Student: Which surface of the target, a bacterial YlxR domain-containing protein, does this nanobody cover?

Target: MKHVPIRRCVSCRRTAPKHELLRFTRQRDPATGAWRVMLDPTQKLPGRGAYLCPRRECVQQAMKKRLLDKALRTAVPRELLEPLLMEGVEGQAFVSAKKQKHSNGG

Starting nanobody: EVQLQESGGGLVQAGGSLRLSCAASGSISDFLIMGWYRQAPGKQREVVAVIFNNGVTNYVDSVKGRFTISRDNAKNTVYLQMNSLKPEDTAVYYCNVIHLNRGGEMEWGKGTLVTVSS

The two are predicted to dock like this:
Amino acid sequence: MKHVPIRRCVSCRRTAPKHELLRFTRQRDPATGAWRVMLDPTQKLPGRGAYLCPRRECVQQAMKKRLLDKALRTAVPRELLEPLLMEGVEGQAFVSAKKQKHSNGG
Amino acid sequence: EVQLQESGGGLVQAGGSLRLSCAASGSISDFLIMGWYRQAPGKQREVVAVIFNNGVTNYVDSVKGRFTISRDNAKNTVYLQMNSLKPEDTAVYYCNVIHLNRGGEMEWGKGTLVTVSS
Repeated sequence: MKHVPIRRCVSCRRTAPKHELLRFTRQRDPATGAWRVMLDPTQKLPGRGAYLCPRRECVQQAMKKRLLDKALRTAVPRELLEPLLMEGVEGQAFVSAKKQKHSNGG
Repeated sequence: EVQLQESGGGLVQAGGSLRLSCAASGSISDFLIMGWYRQAPGKQREVVAVIFNNGVTNYVDSVKGRFTISRDNAKNTVYLQMNSLKPEDTAVYYCNVIHLNRGGEMEWGKGTLVTVSS
């Protein structure tokens, strides 16, 4: 009966347990002082996160509309997202938990 | 914190082959996504091929059937076999990794030049 943190996809706006979503975060690069955006598959990095469904359509919309850039308030390198768009992320082992856990369709 | 060292670039005639290597200073089992990108003069850097930690591979359409990405976990090395090279494949090729956990950021090699003459 433990509560699981709920998060919202920046693209489709659905809510889900956070481990069913891809997490992106930003960290300060100590060498340049600039923000660096990171994919955070284990969801253990500190800082504000932005969340995205592991689906091609959600990744595509986030790239097109710069939704992660807005949520993280810094530029998100296109190269970080391109691999996710090529394959889709539903079948990849890097989703932090089983994507079907506690899923009731929303 | 991971160092990436590319090798295998050079000059080749159209129709020829090259094999690029990217040696990592740490275990590649720590990487979520490993890949090759390229940047031609005057163009933005684009993805070429990726291999995920579960072994799944993917390619940009322009190289499908000609390029093969692979890895050797024992050697901590990622390869790009490039066959049937065309002049439009001319670019600086960059090795890239995305960490599974630590640091979480993309790490880039310094690049290796591939020139395909007609």

Tutor: Numbering each chain sequentially, without an antibody scheme, it covers the target's helix from Arg78 to Pro83, nearby Met86, Gln92 and Phe94, and a strand and loop bearing Met38, Leu39 and Pro41. Framework residues meet the first helix, and the CDR loops reach across the rest. Binding has not been measured; every structure and outcome here comes from a prediction model.

Student: Is the F52W/N58D variant predicted to bind less well than the starting design?

Tutor: Yes, much weaker binding is predicted. In the binder's CDR2, Phe52 rests on target Gln92 and Phe94, and Asn58 on Met86. The variant has no reliable pose, so the added bulk and negative charge cannot be judged separately.

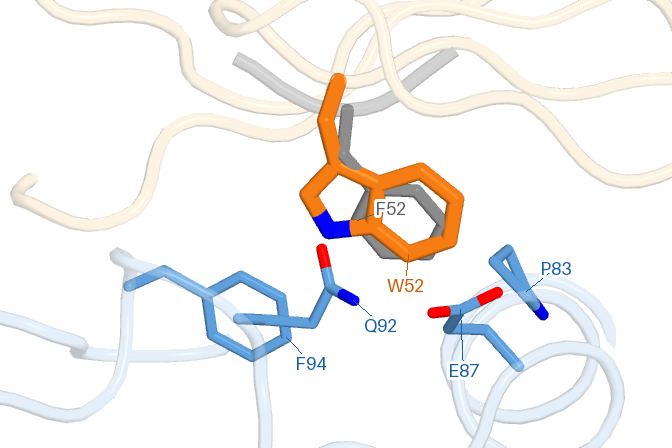
F52W overlaid on the starting pose near Gln92 and Phe94, with the old side chain gray, the new one orange and target residues blue. The close-ups each come from a single predicted structure, whose polar contacts are dashed; the discussion ignores those that don't recur across predictions.

Student: True or false: Y59K/G104M would cost the binder some binding.

Tutor: True, a large loss is predicted. Binder Tyr59 only grazes target Met86, and Gly104 in CDR3 brushes Met38 and Leu39. Such light contacts do little to explain why the pose becomes uncertain.

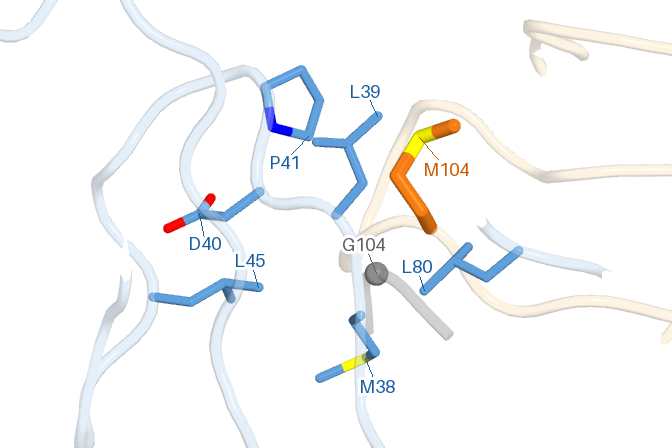
G104M beside target Met38, Leu39 and Pro41.

Student: Would M106E hurt the binder's grip?

Tutor: Yes, it is expected to weaken it greatly. Binder Met106 lies against target Glu79 and Leu80, while the variant finds no dependable placement. Glutamate probably suits neither the acidic neighbor nor the greasy one.

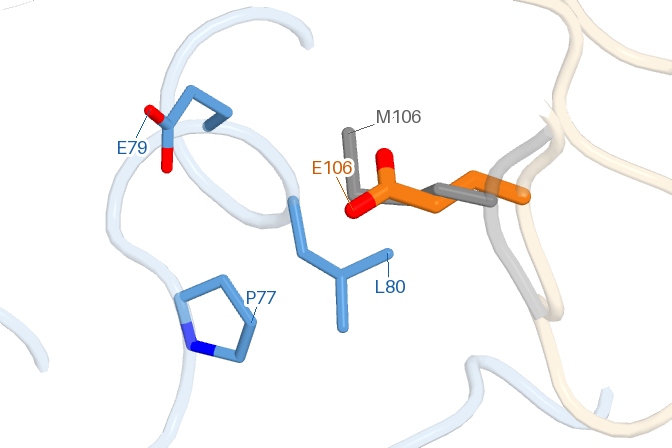
M106E overlaid on the starting pose near target Glu79 and Leu80.

Student: Is N101G/M106I an upgrade or a downgrade?

Tutor: A predicted downgrade, with an unresolved pose. Binder Asn101 has no stable contact to lose. Branched isoleucine may fit target Glu79 and Leu80 less well than flexible methionine, but either mutation could be responsible.

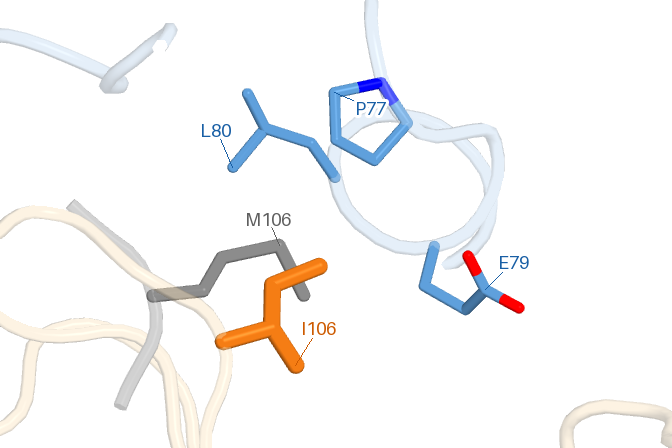
M106I beside target Pro77, Glu79 and Leu80.

Student: What's the verdict on N58H/Y59F?

Tutor: Unfavorable, with far weaker binding expected. Both binder positions border target Met86, with Asn58 making the firmer contact. One gains a ring and the other loses a hydroxyl, but no trustworthy pose shows which matters.

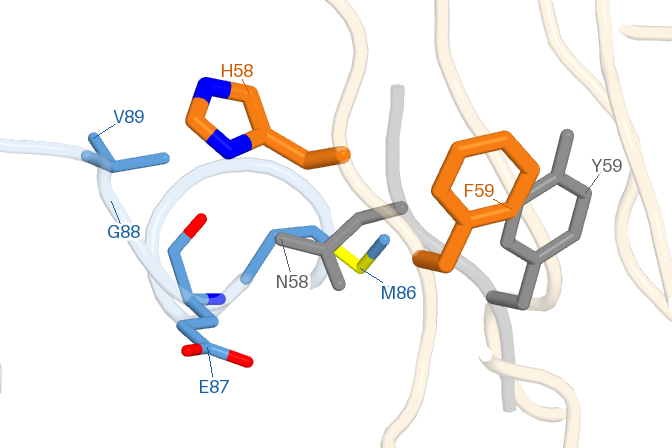
N58H/Y59F near target Met86, Glu87 and Val89.

Student: Would N58L/G104L be expected to bind less well?

Tutor: Yes, weaker binding is expected. Leucines might seem suited to the target's Met86 and its Met38 and Leu39, yet the binder no longer settles clearly. Hydrophobic neighbors do not guarantee a fit.

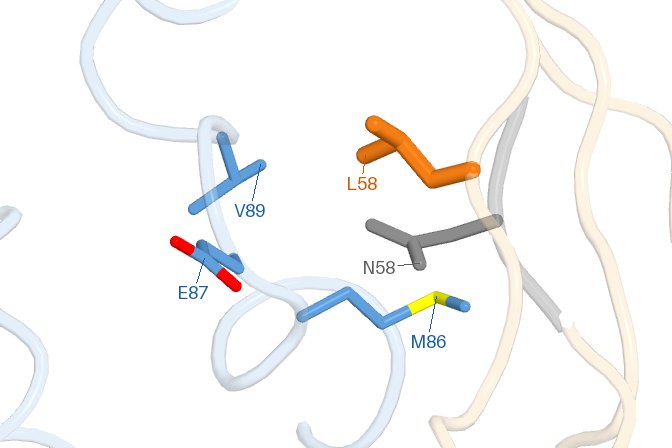
N58L beside target Met86, Glu87 and Val89.

Student: True or false: N101H/G104L would cost some binding.

Tutor: True, and the computed loss is large. Both mutations enlarge CDR3 residues that had little or no target contact, and the pose is again uncertain. Crowding near the target's Met38 strand is possible.

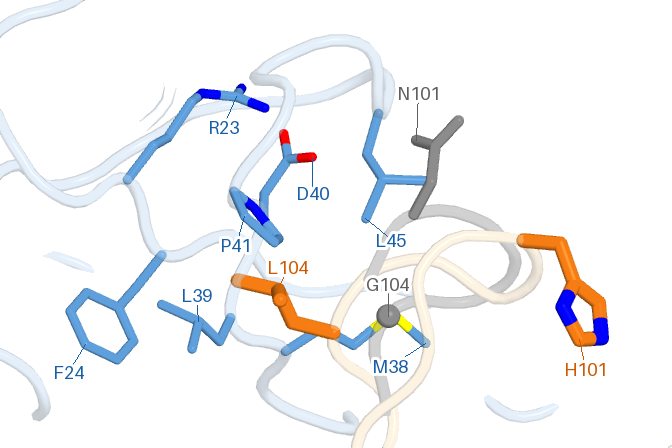
N101H/G104L overlaid on the starting pose near target Met38 and Leu39.

Student: Would E105F hurt the grip?

Tutor: No, it is predicted to improve it, and this becomes the current lead. Binder Glu105 touches target Met38; phenylalanine adds Arg36, plausibly because a ring lies well against both long side chains. Elsewhere, binder Phe52 gains target Ala93, while binder Ile33 leaves target Pro83.

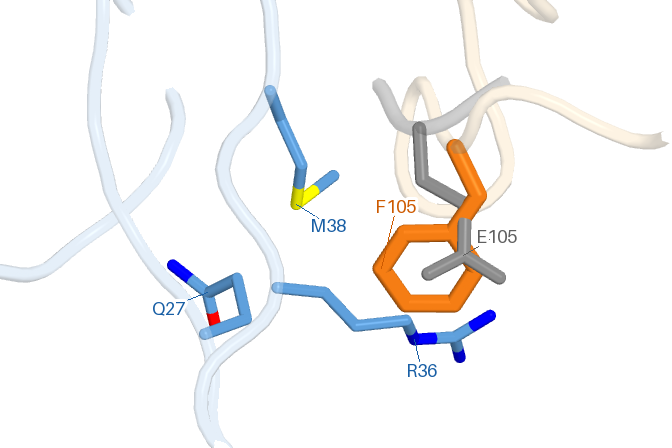
E105F among target Gln27, Arg36 and Met38.

Student: Building on that lead, is I98V/G104N an upgrade or a downgrade?

Tutor: A steep downgrade in the model, with no credible pose. Shortening binder Ile98 may loosen its contact with target Leu80, while asparagine could crowd the spot where Gly104 skims the target strand.

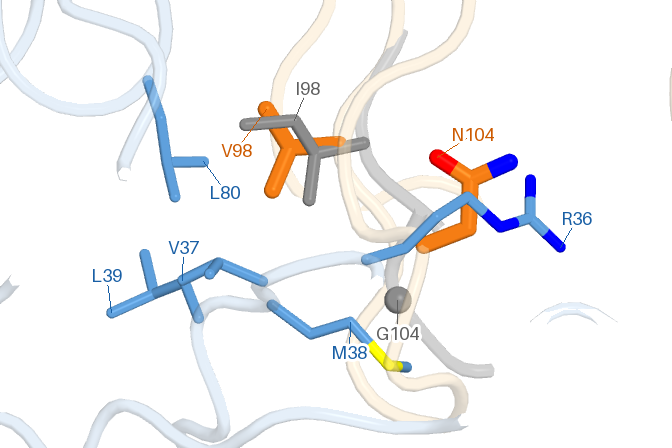
I98V/G104N overlaid on the lead's pose near target Met38, Leu39 and Leu80.

Student: What's the verdict on N54V/G104V?

Tutor: Strongly unfavorable, by prediction, and the placement is unclear. In the current lead, binder Asn54 only brushes target Ala93, so little contact is at stake. Replacing Gly104 is a recurring suspect, though never an isolated one.

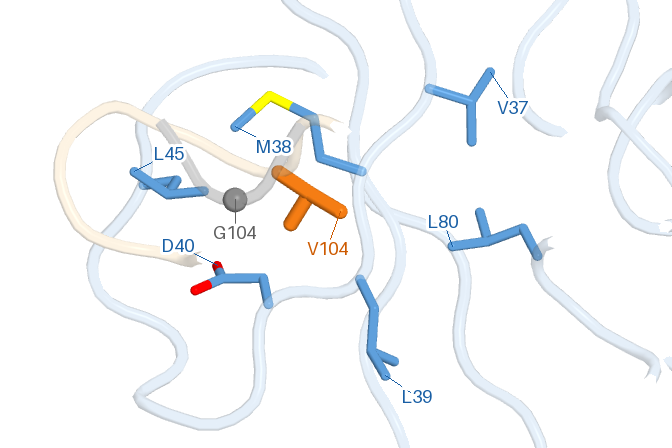
G104V overlaid on the lead's pose near target Met38 and Leu39.

Student: Is N54H/Y59L predicted to bind less well than the current lead?

Tutor: Yes, weaker binding is predicted. Binder His54 settles against target Ala93 and Phe94, and Leu59 grazes Met86 as tyrosine did. Binder Met106 gains target Pro77, while binder Ile33 loses target Phe94. These exchanges don't clearly explain the decline.

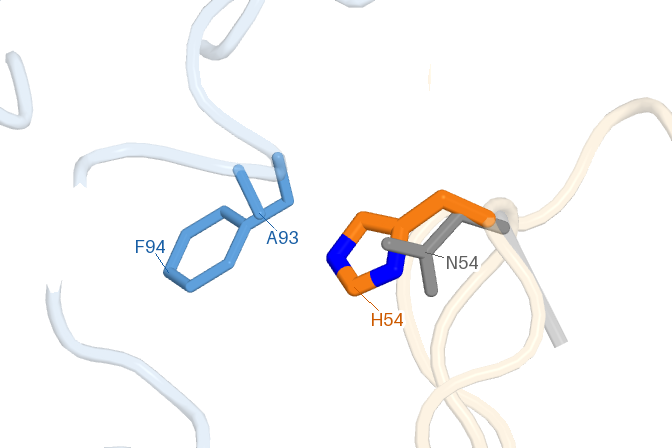
N54H beside target Ala93 and Phe94.

Student: True or false: L32I/V50I would cost some binding.

Tutor: True, a heavy loss is expected. Binder Leu32 in CDR1 meets target Leu39, Pro41 and Phe94, and binder Val50 meets Pro83 and Met86. Even these conservative mutations leave the pose in doubt, suggesting that shape matters in at least one spot.

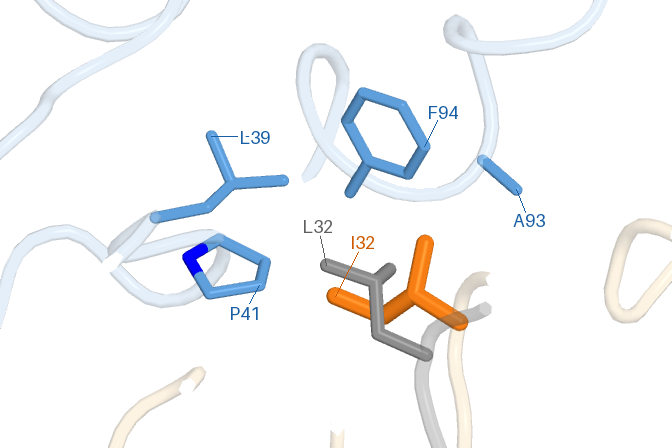
L32I among target Leu39, Pro41 and Phe94.

Student: Would N101G alone hurt the grip?

Tutor: Yes, it is predicted to weaken it. Glycine brushes target Met38 and Leu45 where asparagine had no lasting contact, but binder Phe52 loses target Ala93. A floppier CDR3 might be the cost.

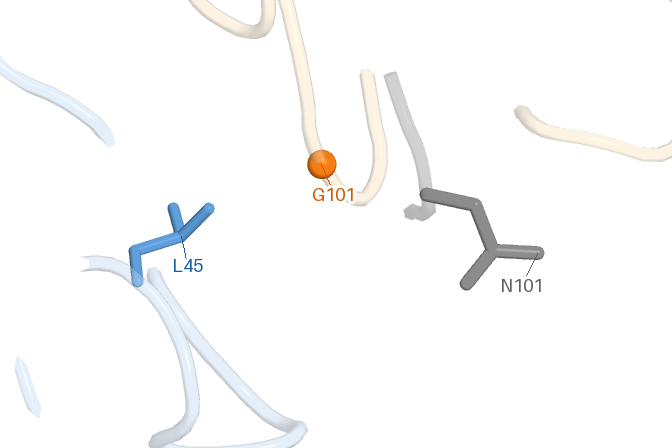
N101G near target Leu45.

Student: Is N54L/N58R an upgrade or a downgrade?

Tutor: A predicted upgrade, and the new lead. Binder Asn58 already touches target Met86 and hydrogen-bonds to the Glu87 backbone. Arginine keeps both, adding Val89 and a hydrogen bond to the Gly88 backbone. Binder Leu54 gives up asparagine's faint contact with target Ala93, and binder Ile33 regains target Pro83.

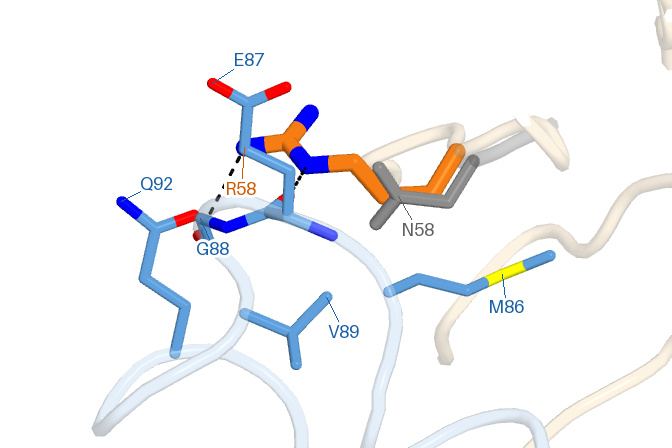
N58R along the target loop from Met86 to Val89.

Student: What's the verdict on reverting with R58N?

Tutor: Unfavorable, with much weaker binding computed. Asparagine holds target Met86 and Glu87 but loses Gly88 and Val89. This isolates the value of binder Arg58, whose length and multiple hydrogen-bond donors apparently let it span the loop.

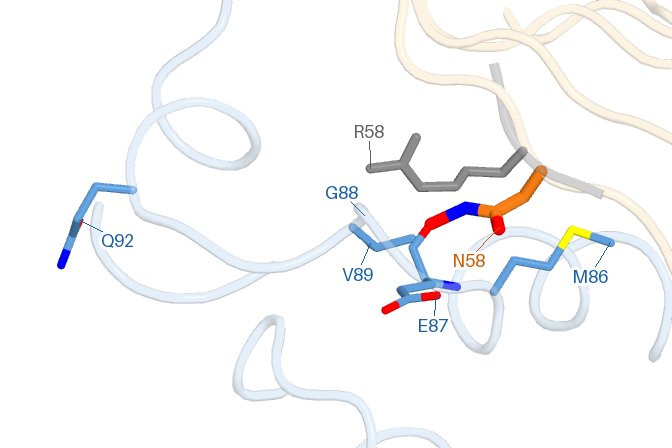
R58N beside target Met86, Glu87, Gly88 and Val89.

Student: Would the other reversion, L54N, be expected to bind less well?

Tutor: No, comparable binding is expected. Binder Asn54 just reaches target Ala93, and leucine has no consistent partner, so the pair's gain appears to come from Arg58. The current lead keeps Leu54.

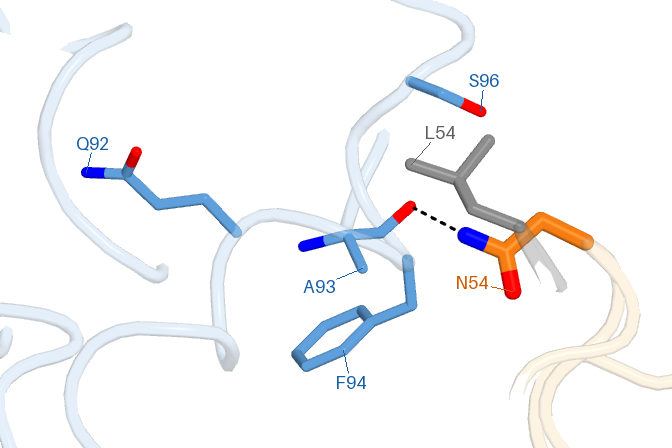
L54N near target Gln92, Ala93 and Phe94.

Student: True or false: G103L would cost some binding.

Tutor: False; binding is predicted to be retained. Binder Gly103 skims target Met38 and Leu45, and leucine only Met38. Binder Val56 gains target Gln92, and binder Met106 a backbone hydrogen bond to target Arg36, without clear benefit. The mutation is not kept.

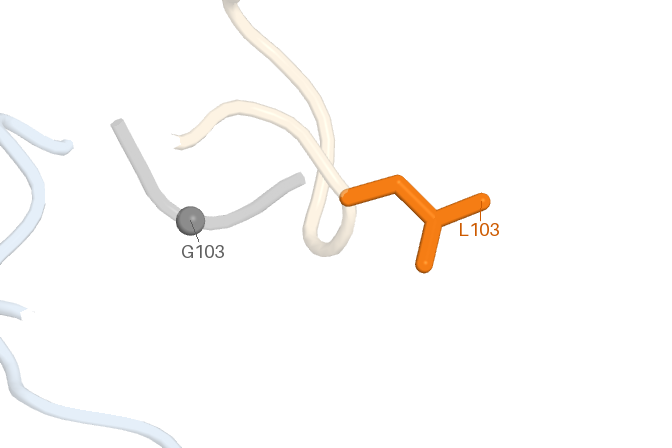
G103L with the old binder overlaid on the new pose, and no target residue close enough to be drawn.

Student: Would F52W/N101G hurt the grip?

Tutor: No, it is expected to improve it greatly, making this the current lead. The pose shifts: binder Trp52 keeps target Val89 and Ala93, trading Phe94 for Leu84 and Gln92, while Gly101 lightly touches the stretch from target Met38 to Leu45. Binder Phe105 gains target Gln27, and the Met106 backbone bonds to target Arg36.

Both mutations appear in earlier, poorer variants, so context seems to matter. Perhaps the flexible glycine lets the larger ring seat itself, but neither can claim the gain alone.

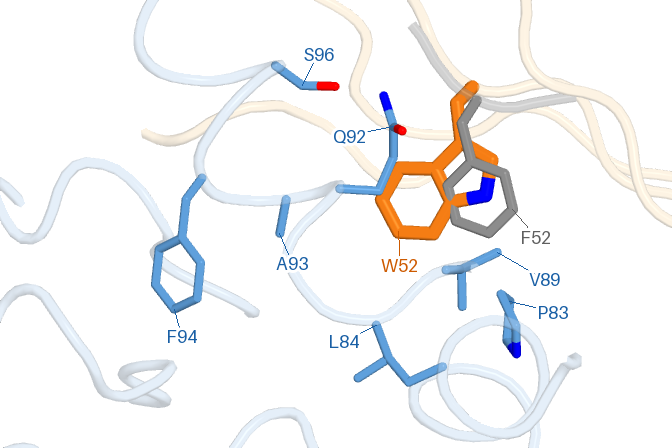
F52W among target Leu84, Val89, Gln92 and Ala93.

Student: Is G104E/F105R an upgrade or a downgrade?

Tutor: A large predicted downgrade, without a convincing pose. Binder Phe105 covers target Gln27, Asp29, Arg36 and Met38, and Gly104 grazes Met38. Losing the ring, placing a positive charge by Arg36 or replacing the glycine could each contribute.

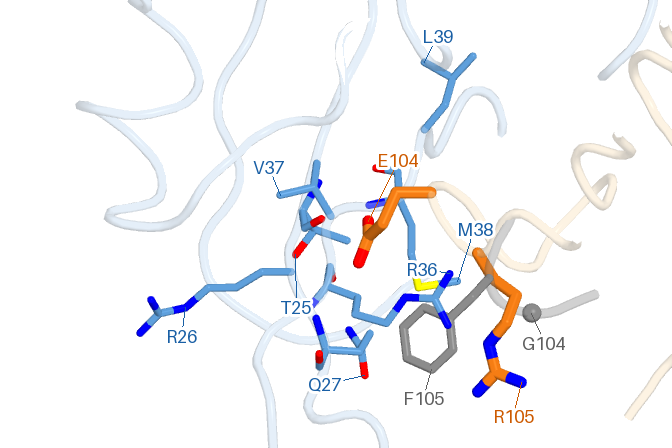
G104E/F105R overlaid on the lead's pose near target Gln27, Arg36 and Met38.

Student: Which design is best overall?

Tutor: The one carrying F52W/N54L/N58R/N101G/E105F. It has a confidently modelled interface and is predicted to bind far better than the start.

Final nanobody: EVQLQESGGGLVQAGGSLRLSCAASGSISDFLIMGWYRQAPGKQREVVAVIWNLGVTRYVDSVKGRFTISRDNAKNTVYLQMNSLKPEDTAVYYCNVIHLGRGGFMEWGKGTLVTVSS

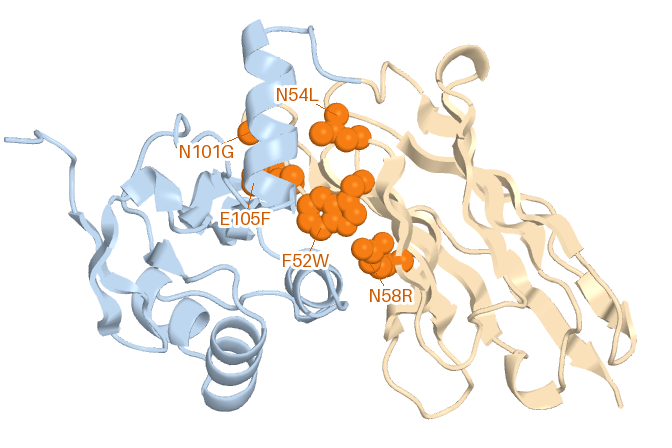
The final complex, with the target pale blue, the binder pale orange and side chains that differ from the start as orange spheres.

Student: So what does this target want from a binder?

Tutor: The predictions favor an aromatic ring at binder position 105, against the target's Arg36 and Met38, and arginine at 58, bonding to the backbone of target Glu87 and Gly88. They favor tryptophan at 52 together with glycine at 101, in a pose where binder Asn53, Leu54 and Leu100 also reach the target helix around Ser96.

The starting and final designs share their main framework contacts: binder Tyr37, Arg45 and Trp108 meet target Glu79, with Arg45 forming a salt bridge. Binder Leu32, Val50, Ile98 and Met106 supply nonpolar packing and look best preserved, whereas 54 and 103 tolerate some change.

The predictions argue against glutamate at 106 and against shortening Arg58. They also suggest leaving Gly104 alone, since every variant replacing it fares worse, although each carries a second mutation.